# Designing a nanobody against a gamma-glutamylcyclotransferase family protein

The target is a gamma-glutamylcyclotransferase family protein from Oscillospiraceae, possibly just one domain of it.

Target sequence: MYVFVYGSLMRGYWNHPLLDNEKYAGAATVKGYGLYNVASYPGVVRREGVGVRGELYDVCERTLSVLDQLEDEGDMYIRRAVTAETDEGEAEAFIYVWNGSVREDDYVPLEKLPWKPLKERLERRGLR

The binder is a nanobody of 113 residues. Both chains are numbered sequentially, with no antibody numbering scheme.

Starting design: DVQLQASGGGSVQAGGSLRLSCVASQNIGSFNVLGWYRQVPGSQRERVALIVKTVTLYAGSVEGRFTISRDNAKNSIYLQMNNLKPEDSAVYYCRAFGEGDYWGQGTQVTVSS

This is the structural model for those sequences.
């Protein structure tokens, strides 16, 4: 099953080791969501006319359960089904949607994605 | 600053068991991801086991033989290794990450046939 990741789970980021044994399926874009710096880590919420760039991984059920624990699924994030766009076509995937409020000042437009943490937070080794 | 102290390694015959321990210098309850990795000289460290809260994840080569656990009261992470094989010989490292990224110093496991 595919999972679309857009933050700390991406290659080179601090939670990526959770995906070390999963199959990388390429760079991808999910439309209809906007990315926000909700803390030292990002979150996405529905937003028409925009998109999110990230990475697609084929994960087993056990790894999905680990990701749900990491993302506090059902509270901080809600796992939802989306269509991810890749160079090789569309794929159905899961995405973790932020379940809190966002501020427009924290919005990161598509042209500045994939997500990059603030230097200060990167130096402290952030969360999630 | 977190320090991880790994112990419990040693030499054992194939089919034997060992239990590795890793003690943290501060509360491990603040770390969401804890794990064990291993390394054979000249190779990269490979993931052996992870625990996120109560959910565990194992490398295929050790599943059913190894068990990761944690004891927050003792600030400790464990790896129970049963039915050991010569292929399991390596230096084993504990790791805590997500809030920082910290490694133990390693403990040697040697399994003779």
């Amino acid at each position: 099953m595919y999972v679309f990741v857009y933050g700390s789970l991406m290659r080179g980021y601090w939670n990526h080791p959770l995906l070390d044994n999963e199959k990388y399926a390429g760079a991808a874009t999910v439309k209809g969501y906007g990315l926000y710096n909700v803390a030292s880590y990002p979150g996405v919420v529905r937003r028409e006319g925009v998109g999110v760039r990230g990475e697609l991984y084929d994960v087993c059920e056990r790894t999905l359960s680990v990701l749900d624990q990491l993302e506090d699924e059902g509270d901080m994030y809600i796992r939802r089904a989306v269509t991810a766009e890749t160079d090789e076509g569309e794929a159905e995937a899961f995405i973790y949607v932020w379940n809190g409020s966002v501020r427009e000042d924290d919005y990161v437009p598509l042209e500045k994605l994939p997500w990059k943490p603030l230097k200060e937070r990167l130096e402290r080794r952030g969360l999630r | 600053d977190v320090q991880l102290q790994a112990s419990g390694g040693g030499s054992v015959q194939a089919g034997g068991s060992l239990r590795l321990s890793c003690v943290a210098s501060q509360n491990i309850g603040s770390f969401n991801v804890l794990g064990w990795y291993r390394q054979v000289p000249g190779s990269q460290r490979e993931r052996v086991a992870l625990i996120v809260k109560t959910v565990t994840l194992y490398a295929g080569s050790v599943e059913g033989r190894f068990t990761i656990s944690r004891d927050n009261a003792k600030n400790s992470i464990y790896l129970q290794m049963n039915n050991l094989k010569p292929e399991d010989s390596a230096v084993y490292y504990c790791r805590a990450f997500g809030e920082g990224d910290y490694w133990g110093q390693g403990t040697q496991v040697t399994v003779s046939s």

The site on the target includes a helical stretch carrying Asn15, Pro17 and Leu18, and another carrying Arg62, Ser65, Val66, Gln69 and Leu70. Nearby loops supply Trp14, Asp20, Asn21, Ser40, Tyr41 and Asp72.

All structures here are computed, and every verdict on binding is a prediction from the modeled interface, not a measurement. Each candidate is made from the best design so far, called the template, and compared with it.

## Thr56Ser and Arg95Lys

Q: Do Thr56Ser and Arg95Lys together reduce the binder's predicted affinity for the target?

A: Yes, sharply. In the starting design, Thr56 in CDR2 grazes the target's Arg62, and Arg95 in CDR3 rests against its Pro17. Both mutations are chemically conservative, yet the candidate cannot be placed reliably on the target. Losing threonine's methyl group or arginine's flat guanidinium could matter, but the two effects cannot be separated. The starting design remains the template.

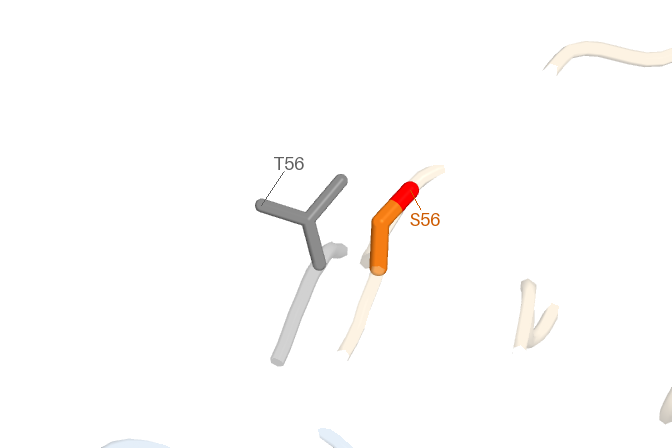
Thr56Ser, with no target residue near enough to draw; close-ups show the old side chain in gray, the new in orange and target residues in blue. Each close-up shows one of several predicted models, with close polar atoms joined by dashes; the text follows the consensus of the predictions, so the two can differ.

## Val33Ala

Q: A quick check on Val33Ala: predicted gain, loss, or wash?

A: Gain. Val33 in CDR1 packs against the target's Leu18, which alanine only brushes. The binder's neighboring Asn32 gains a hydrogen bond to the target's Asn15, while framework Arg47 loses contact with the target's Asn21. The smaller side chain may let CDR1 settle into a better position for that bond. Ala33 joins the template.

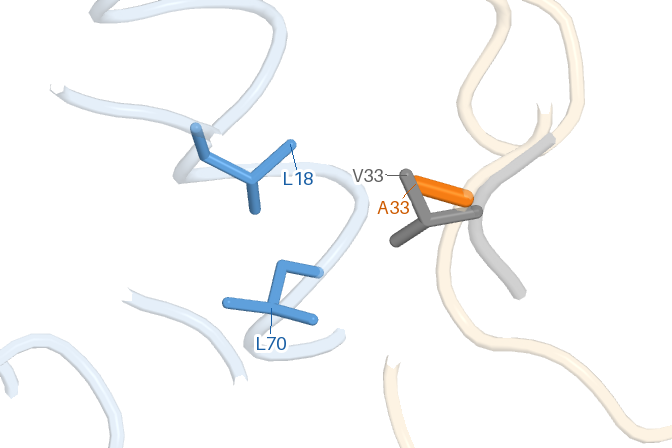
Val33Ala beside the target's Leu18 and Leu70.

## Asn32Ser

Q: Assume Asn32Ser is introduced. Is binding predicted to drop?

A: No, it is predicted to rise. Serine's hydroxyl is well suited to an amide partner, and this CDR1 position keeps its hydrogen bond to the target's Asn15 while giving up asparagine's packing on Leu70. The binder's Arg47 regains the target's Asn21. These small shifts do not clearly explain the gain. Ser32 is carried forward.

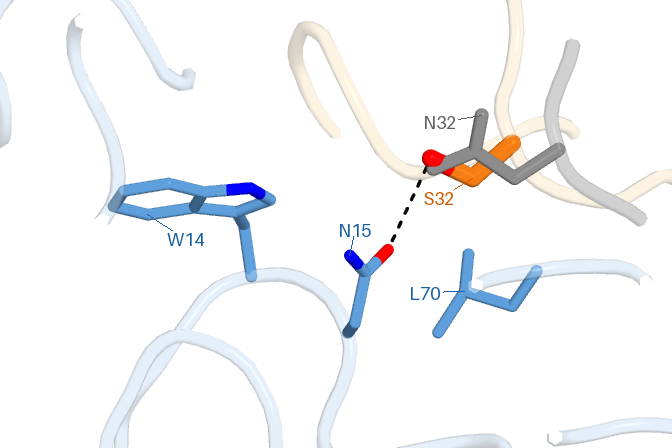
Asn32Ser with the target's Trp14, Asn15 and Leu70.

## Gly98Ala

Q: In the model, does Gly98Ala tighten or loosen the complex?

A: It loosens it greatly. Gly98 in CDR3 lightly touches the target's Trp14 and Asn15. Ala98 makes a backbone hydrogen bond to Trp14, and the binder's Glu99 gains one to the target's Ser40, so the contacts alone would suggest the opposite result. Perhaps the loop needs a backbone shape that only glycine adopts easily. The template keeps Gly98.

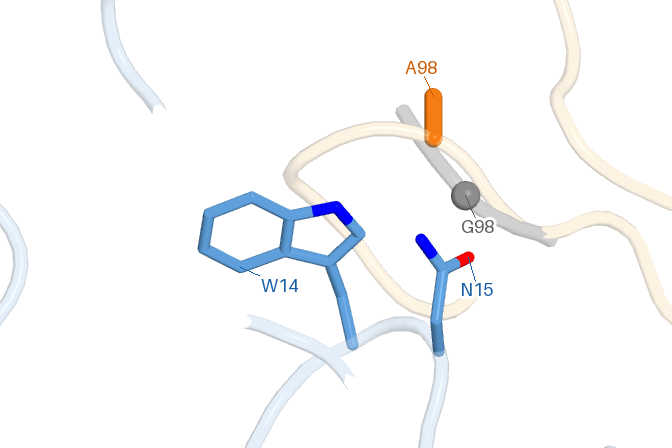
Gly98Ala next to the target's Trp14 and Asn15.

## Val55Ala

Q: Is the Val55Ala candidate predicted to out-bind the template?

A: Yes, it is. Val55 in CDR2 lies against the target's Ser65, Val66 and Gln69. Alanine keeps the last two, and the binder's Leu57 comes away from Val66. Since less contact does better here, a plausible reading is that a lone methyl group fits this helix face more comfortably than branched valine. Ala55 enters the template.

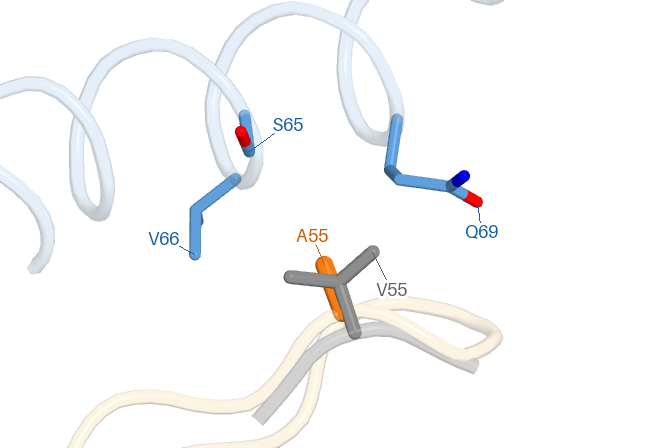
Val55Ala against the target's Ser65, Val66 and Gln69.

## Ala55Val and Glu99Arg

Q: Does pairing Ala55Val with Glu99Arg reduce predicted affinity?

A: Yes, it does. Val55 restores the contact with the target's Ser65. In CDR3, Glu99 skims the target's Trp14 and Ser40, whereas Arg99 finds no lasting partner. The binder's Arg95 gains a salt bridge to the target's Asp20, but that does not rescue the candidate. Valine has already fared worse than alanine at 55, so it probably contributes, while arginine's own effect is unknown. Neither mutation is kept.

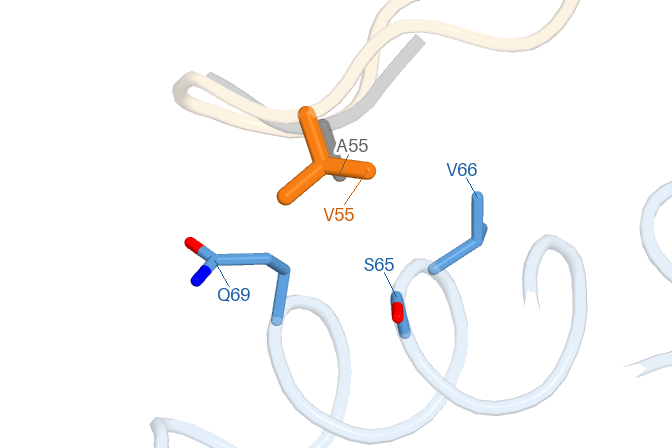
Ala55Val with the target's Ser65, Val66 and Gln69.

## Tyr102Trp

Q: What is the prediction for Tyr102Trp: gain, loss, or wash?

A: A wash. Neither aromatic side chain holds a contact with the target from this position at the end of CDR3, so the larger ring presumably has nothing to grip. The binder's Glu99 now packs against the target's Trp14, with no clear benefit. The template is unchanged.

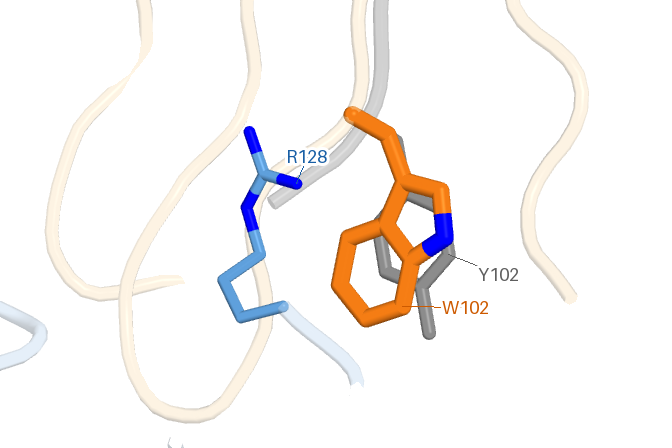
Tyr102Trp near the target's Arg128.

## Asp101Lys

Q: Suppose Asp101Lys is made. Is binding predicted to drop?

A: Yes, steeply. Neither residue at this CDR3 position steadily touches the target. The binder's Arg47 loses the target's Asn21, but that also happens with Val33Ala, so the contacts do not explain the drop. Reversing the charge might disturb the loop or repel the target's arginine-rich tail. Asp101 stays.

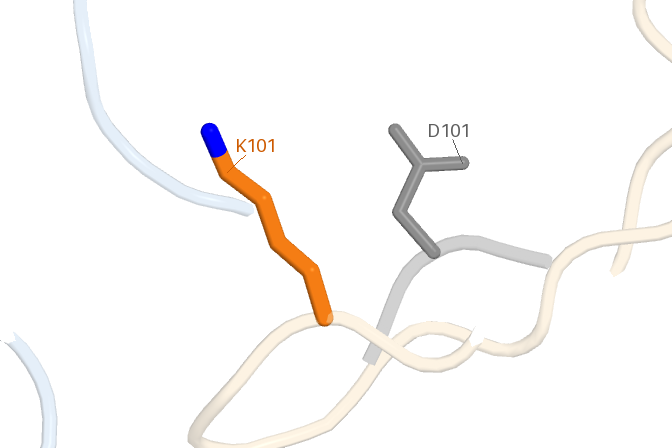
Asp101Lys, with no target residue close enough to be shown.

## Phe97Ile

Q: Does Phe97Ile tighten or loosen the modeled complex?

A: Neither, to any clear degree. Isoleucine covers the target's Pro17 and Leu18 just as phenylalanine does, suggesting that this CDR3 position can work with hydrophobic bulk whether or not it is aromatic. Elsewhere, the binder's Glu99 gains packing on the target's Trp14, and its Arg47 loses Asn21. The template retains Phe97.

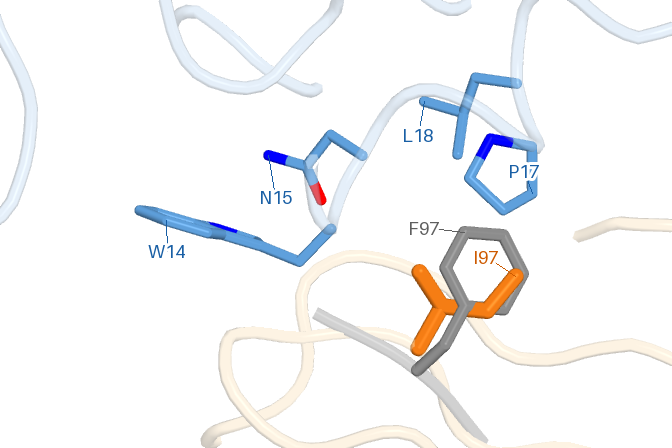
Phe97Ile with the target's Trp14, Asn15, Pro17 and Leu18.

## Ser32Asp

Q: Can the Ser32Asp candidate out-bind the template in the model?

A: No, it roughly ties. Aspartate keeps the hydrogen bond to the target's Asn15 and adds packing against Asn15 and Leu70. Asparagine, serine and aspartate all make that bond, and since aspartate is about as large as asparagine, size alone cannot explain serine's earlier advantage. Ser32 remains.

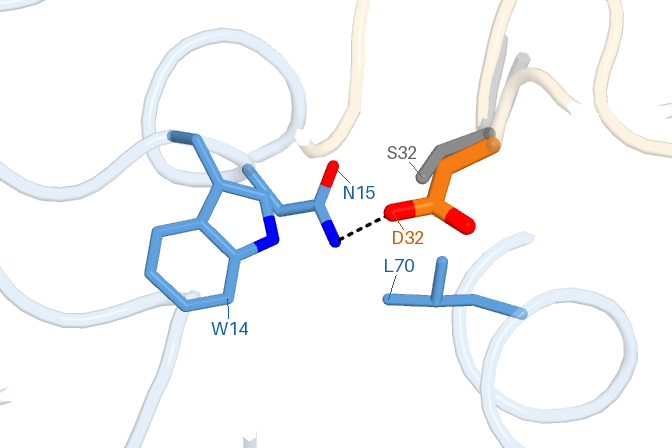
Ser32Asp beside the target's Trp14, Asn15 and Leu70.

## Gly98Tyr

Q: Does Gly98Tyr reduce the binder's predicted affinity?

A: Yes, by a wide margin. In the current template, the backbone of Gly98 hydrogen-bonds to the target's Arg125. Tyrosine loses that bond and only grazes Trp14. The binder's Thr54 gains a hydrogen bond to the target's Gln69, and its Glu99 packs on Trp14, without making up the loss. As with alanine, a side chain here may distort the loop. The mutation is discarded.

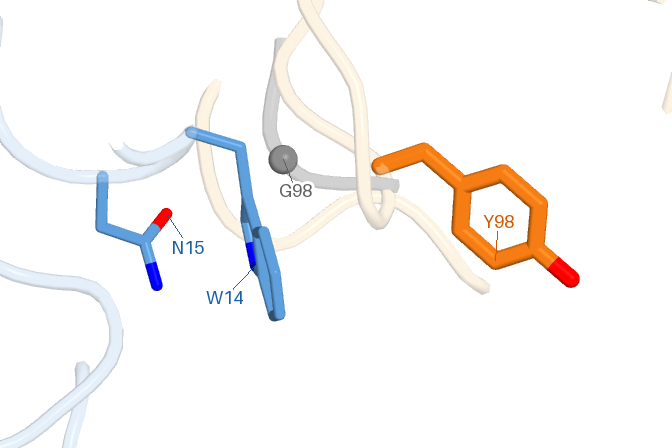
Gly98Tyr near the target's Trp14 and Asn15.

## Glu99Ser

Q: Is Glu99Ser a predicted gain, loss, or wash?

A: A wash. Glutamate makes only glancing contact with the target's Trp14 and Ser40, and the shorter serine makes none that lasts. The negative charge at this position appears to contribute little. The template keeps Glu99.

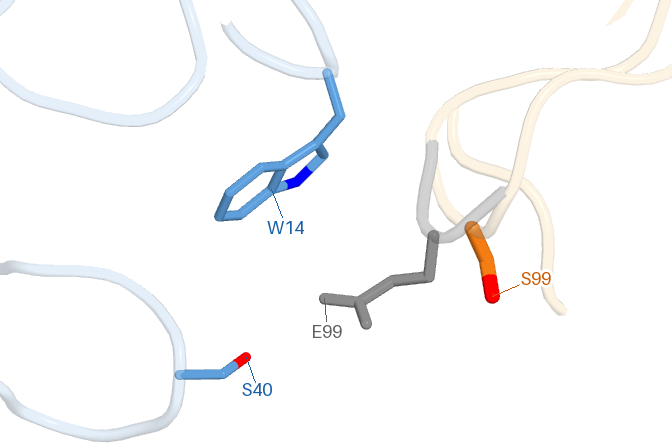
Glu99Ser with the target's Trp14 and Ser40.

## Gly98Arg

Q: Assume Gly98Arg is introduced. Is binding predicted to fall?

A: Yes, a long way. Arginine forfeits the backbone bond to the target's Arg125 and merely brushes Trp14. The binder's Leu57 and Glu99 pick up the target's Val66 and Trp14, respectively, while its Arg47 loses Asn21. Small, aromatic and charged replacements all fare badly, which points to a need for glycine's flexibility or lack of bulk. Gly98 stays.

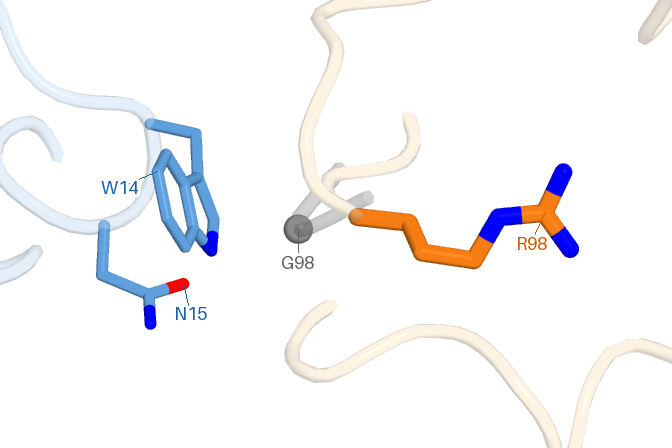
Gly98Arg alongside the target's Trp14 and Asn15.

## Tyr102Gly

Q: In the model, does Tyr102Gly tighten or loosen the complex?

A: Neither; it is about unchanged. Like tyrosine, glycine has no steady partner on the target, and again the binder's Glu99 settles against the target's Trp14. Enlarging the ring and removing it give the same result, so this side chain seems unimportant to the interface. Tyr102 is retained.

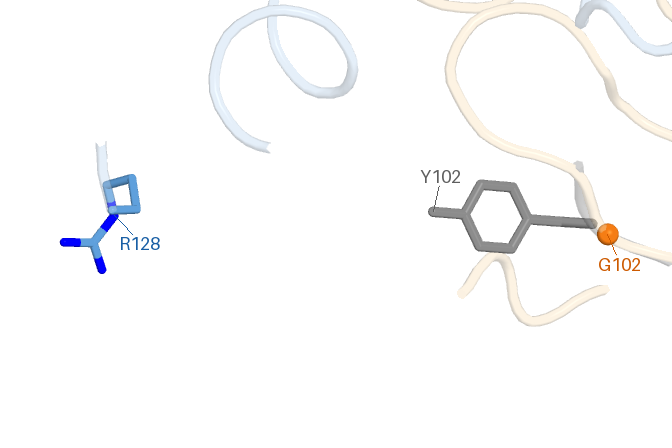
Tyr102Gly near the target's Arg128.

## Glu99Tyr

Q: Is the Glu99Tyr candidate expected to out-bind the template?

A: No, it comes out about level. Tyrosine trades glutamate's light contact with the target's Trp14 and Ser40 for an equally light one with Arg125, and the binder's Leu57 regains the target's Val66. The ring apparently finds no surface to lie firmly against. The template does not change.

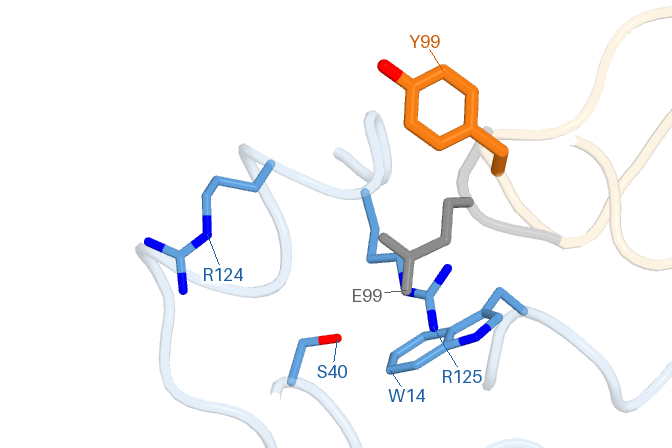
Glu99Tyr among the target's Trp14, Ser40, Arg124 and Arg125.

## Val52Ser

Q: Does Val52Ser reduce predicted affinity for the target?

A: Yes, drastically. Val52 in CDR2 nestles among the target's Leu18, Val66, Gln69 and Leu70, bridging both helical stretches. With serine, the model finds no dependable binding arrangement. A small hydroxyl probably leaves this largely hydrophobic patch underfilled and lacks a good partner there. Val52 is kept.

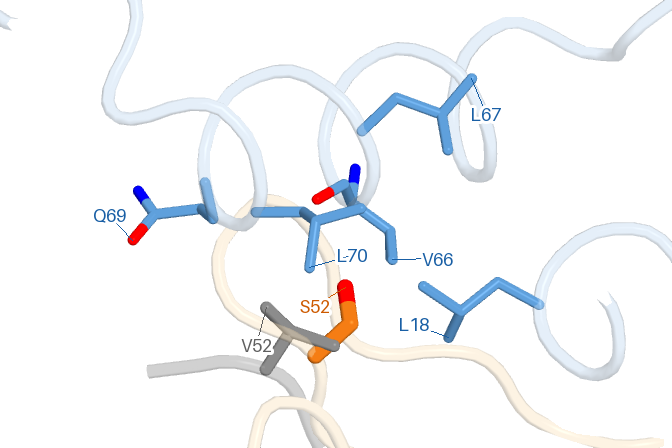
Val52Ser, overlaid on the template's pose, with the target's Leu18, Val66, Leu67, Gln69 and Leu70.

## Glu99Arg and Gly100His

Q: Taken together, are Glu99Arg and Gly100His a predicted gain, loss, or wash?

A: Gain. Where Glu99 only skims the target's Trp14 and Ser40, Arg99 packs against Trp14 and hydrogen-bonds to Ser40, a natural use of a long side chain tipped with hydrogen-bond donors. Gly100 grazes the target's Arg125, while His100 has no stable contact. Arg99 makes neither interaction in the earlier candidate with Val55 and Gly100, so histidine may help position it, but the credit belongs to the pair. Both mutations are kept.

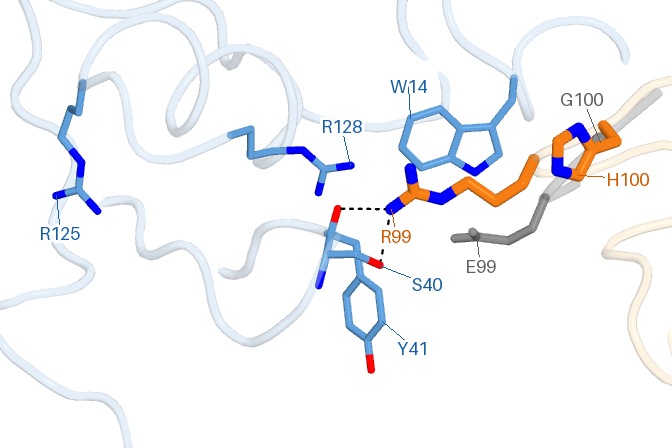
Glu99Arg and Gly100His with the target's Trp14, Ser40, Tyr41, Arg125 and Arg128.

## The final design

The best design overall carries Asn32Ser, Val33Ala, Val55Ala, Glu99Arg and Gly100His. It is predicted to bind far better than the starting design, and its interface is modeled with confidence.

Final design: DVQLQASGGGSVQAGGSLRLSCVASQNIGSFSALGWYRQVPGSQRERVALIVKTATLYAGSVEGRFTISRDNAKNSIYLQMNNLKPEDSAVYYCRAFGRHDYWGQGTQVTVSS

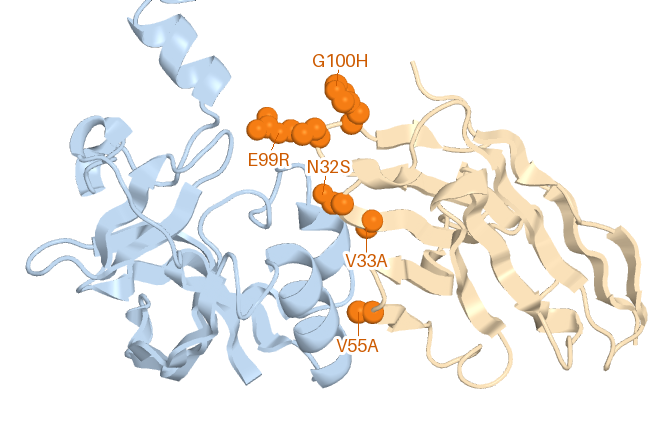
The whole final complex, with the target in pale blue, the binder in pale orange and side chains that differ from the start as orange spheres.

## What this target wants from a binder

The predictions favor a hydrophobic center. The binder's Val52 sits among the target's Leu18, Val66 and Leu70, Leu50 adds cover on Leu18, and phenylalanine or isoleucine at 97 spans Pro17 and Leu18. Beside this center, alanine is favored over valine at 33 and 55.

Polar contacts surround it. Serine or aspartate at binder position 32 hydrogen-bonds to the target's Asn15, and Arg99, introduced with His100, reaches the target's Trp14 and Ser40. The binder's Arg47 bonds to the backbone of Pro17, its Lys53 engages Gln69 and Asp72, its Leu57 and Glu63 meet Arg62, and its Arg95 rests on Pro17, though none of these five is tested alone.

The predictions argue against replacing the binder's Gly98, putting serine at 52 or lysine at 101, and combining Thr56Ser with Arg95Lys. Position 102 tolerates very different side chains. Across these candidates, a good fit and a suitable CDR3 backbone appear to matter more than simply adding contacts.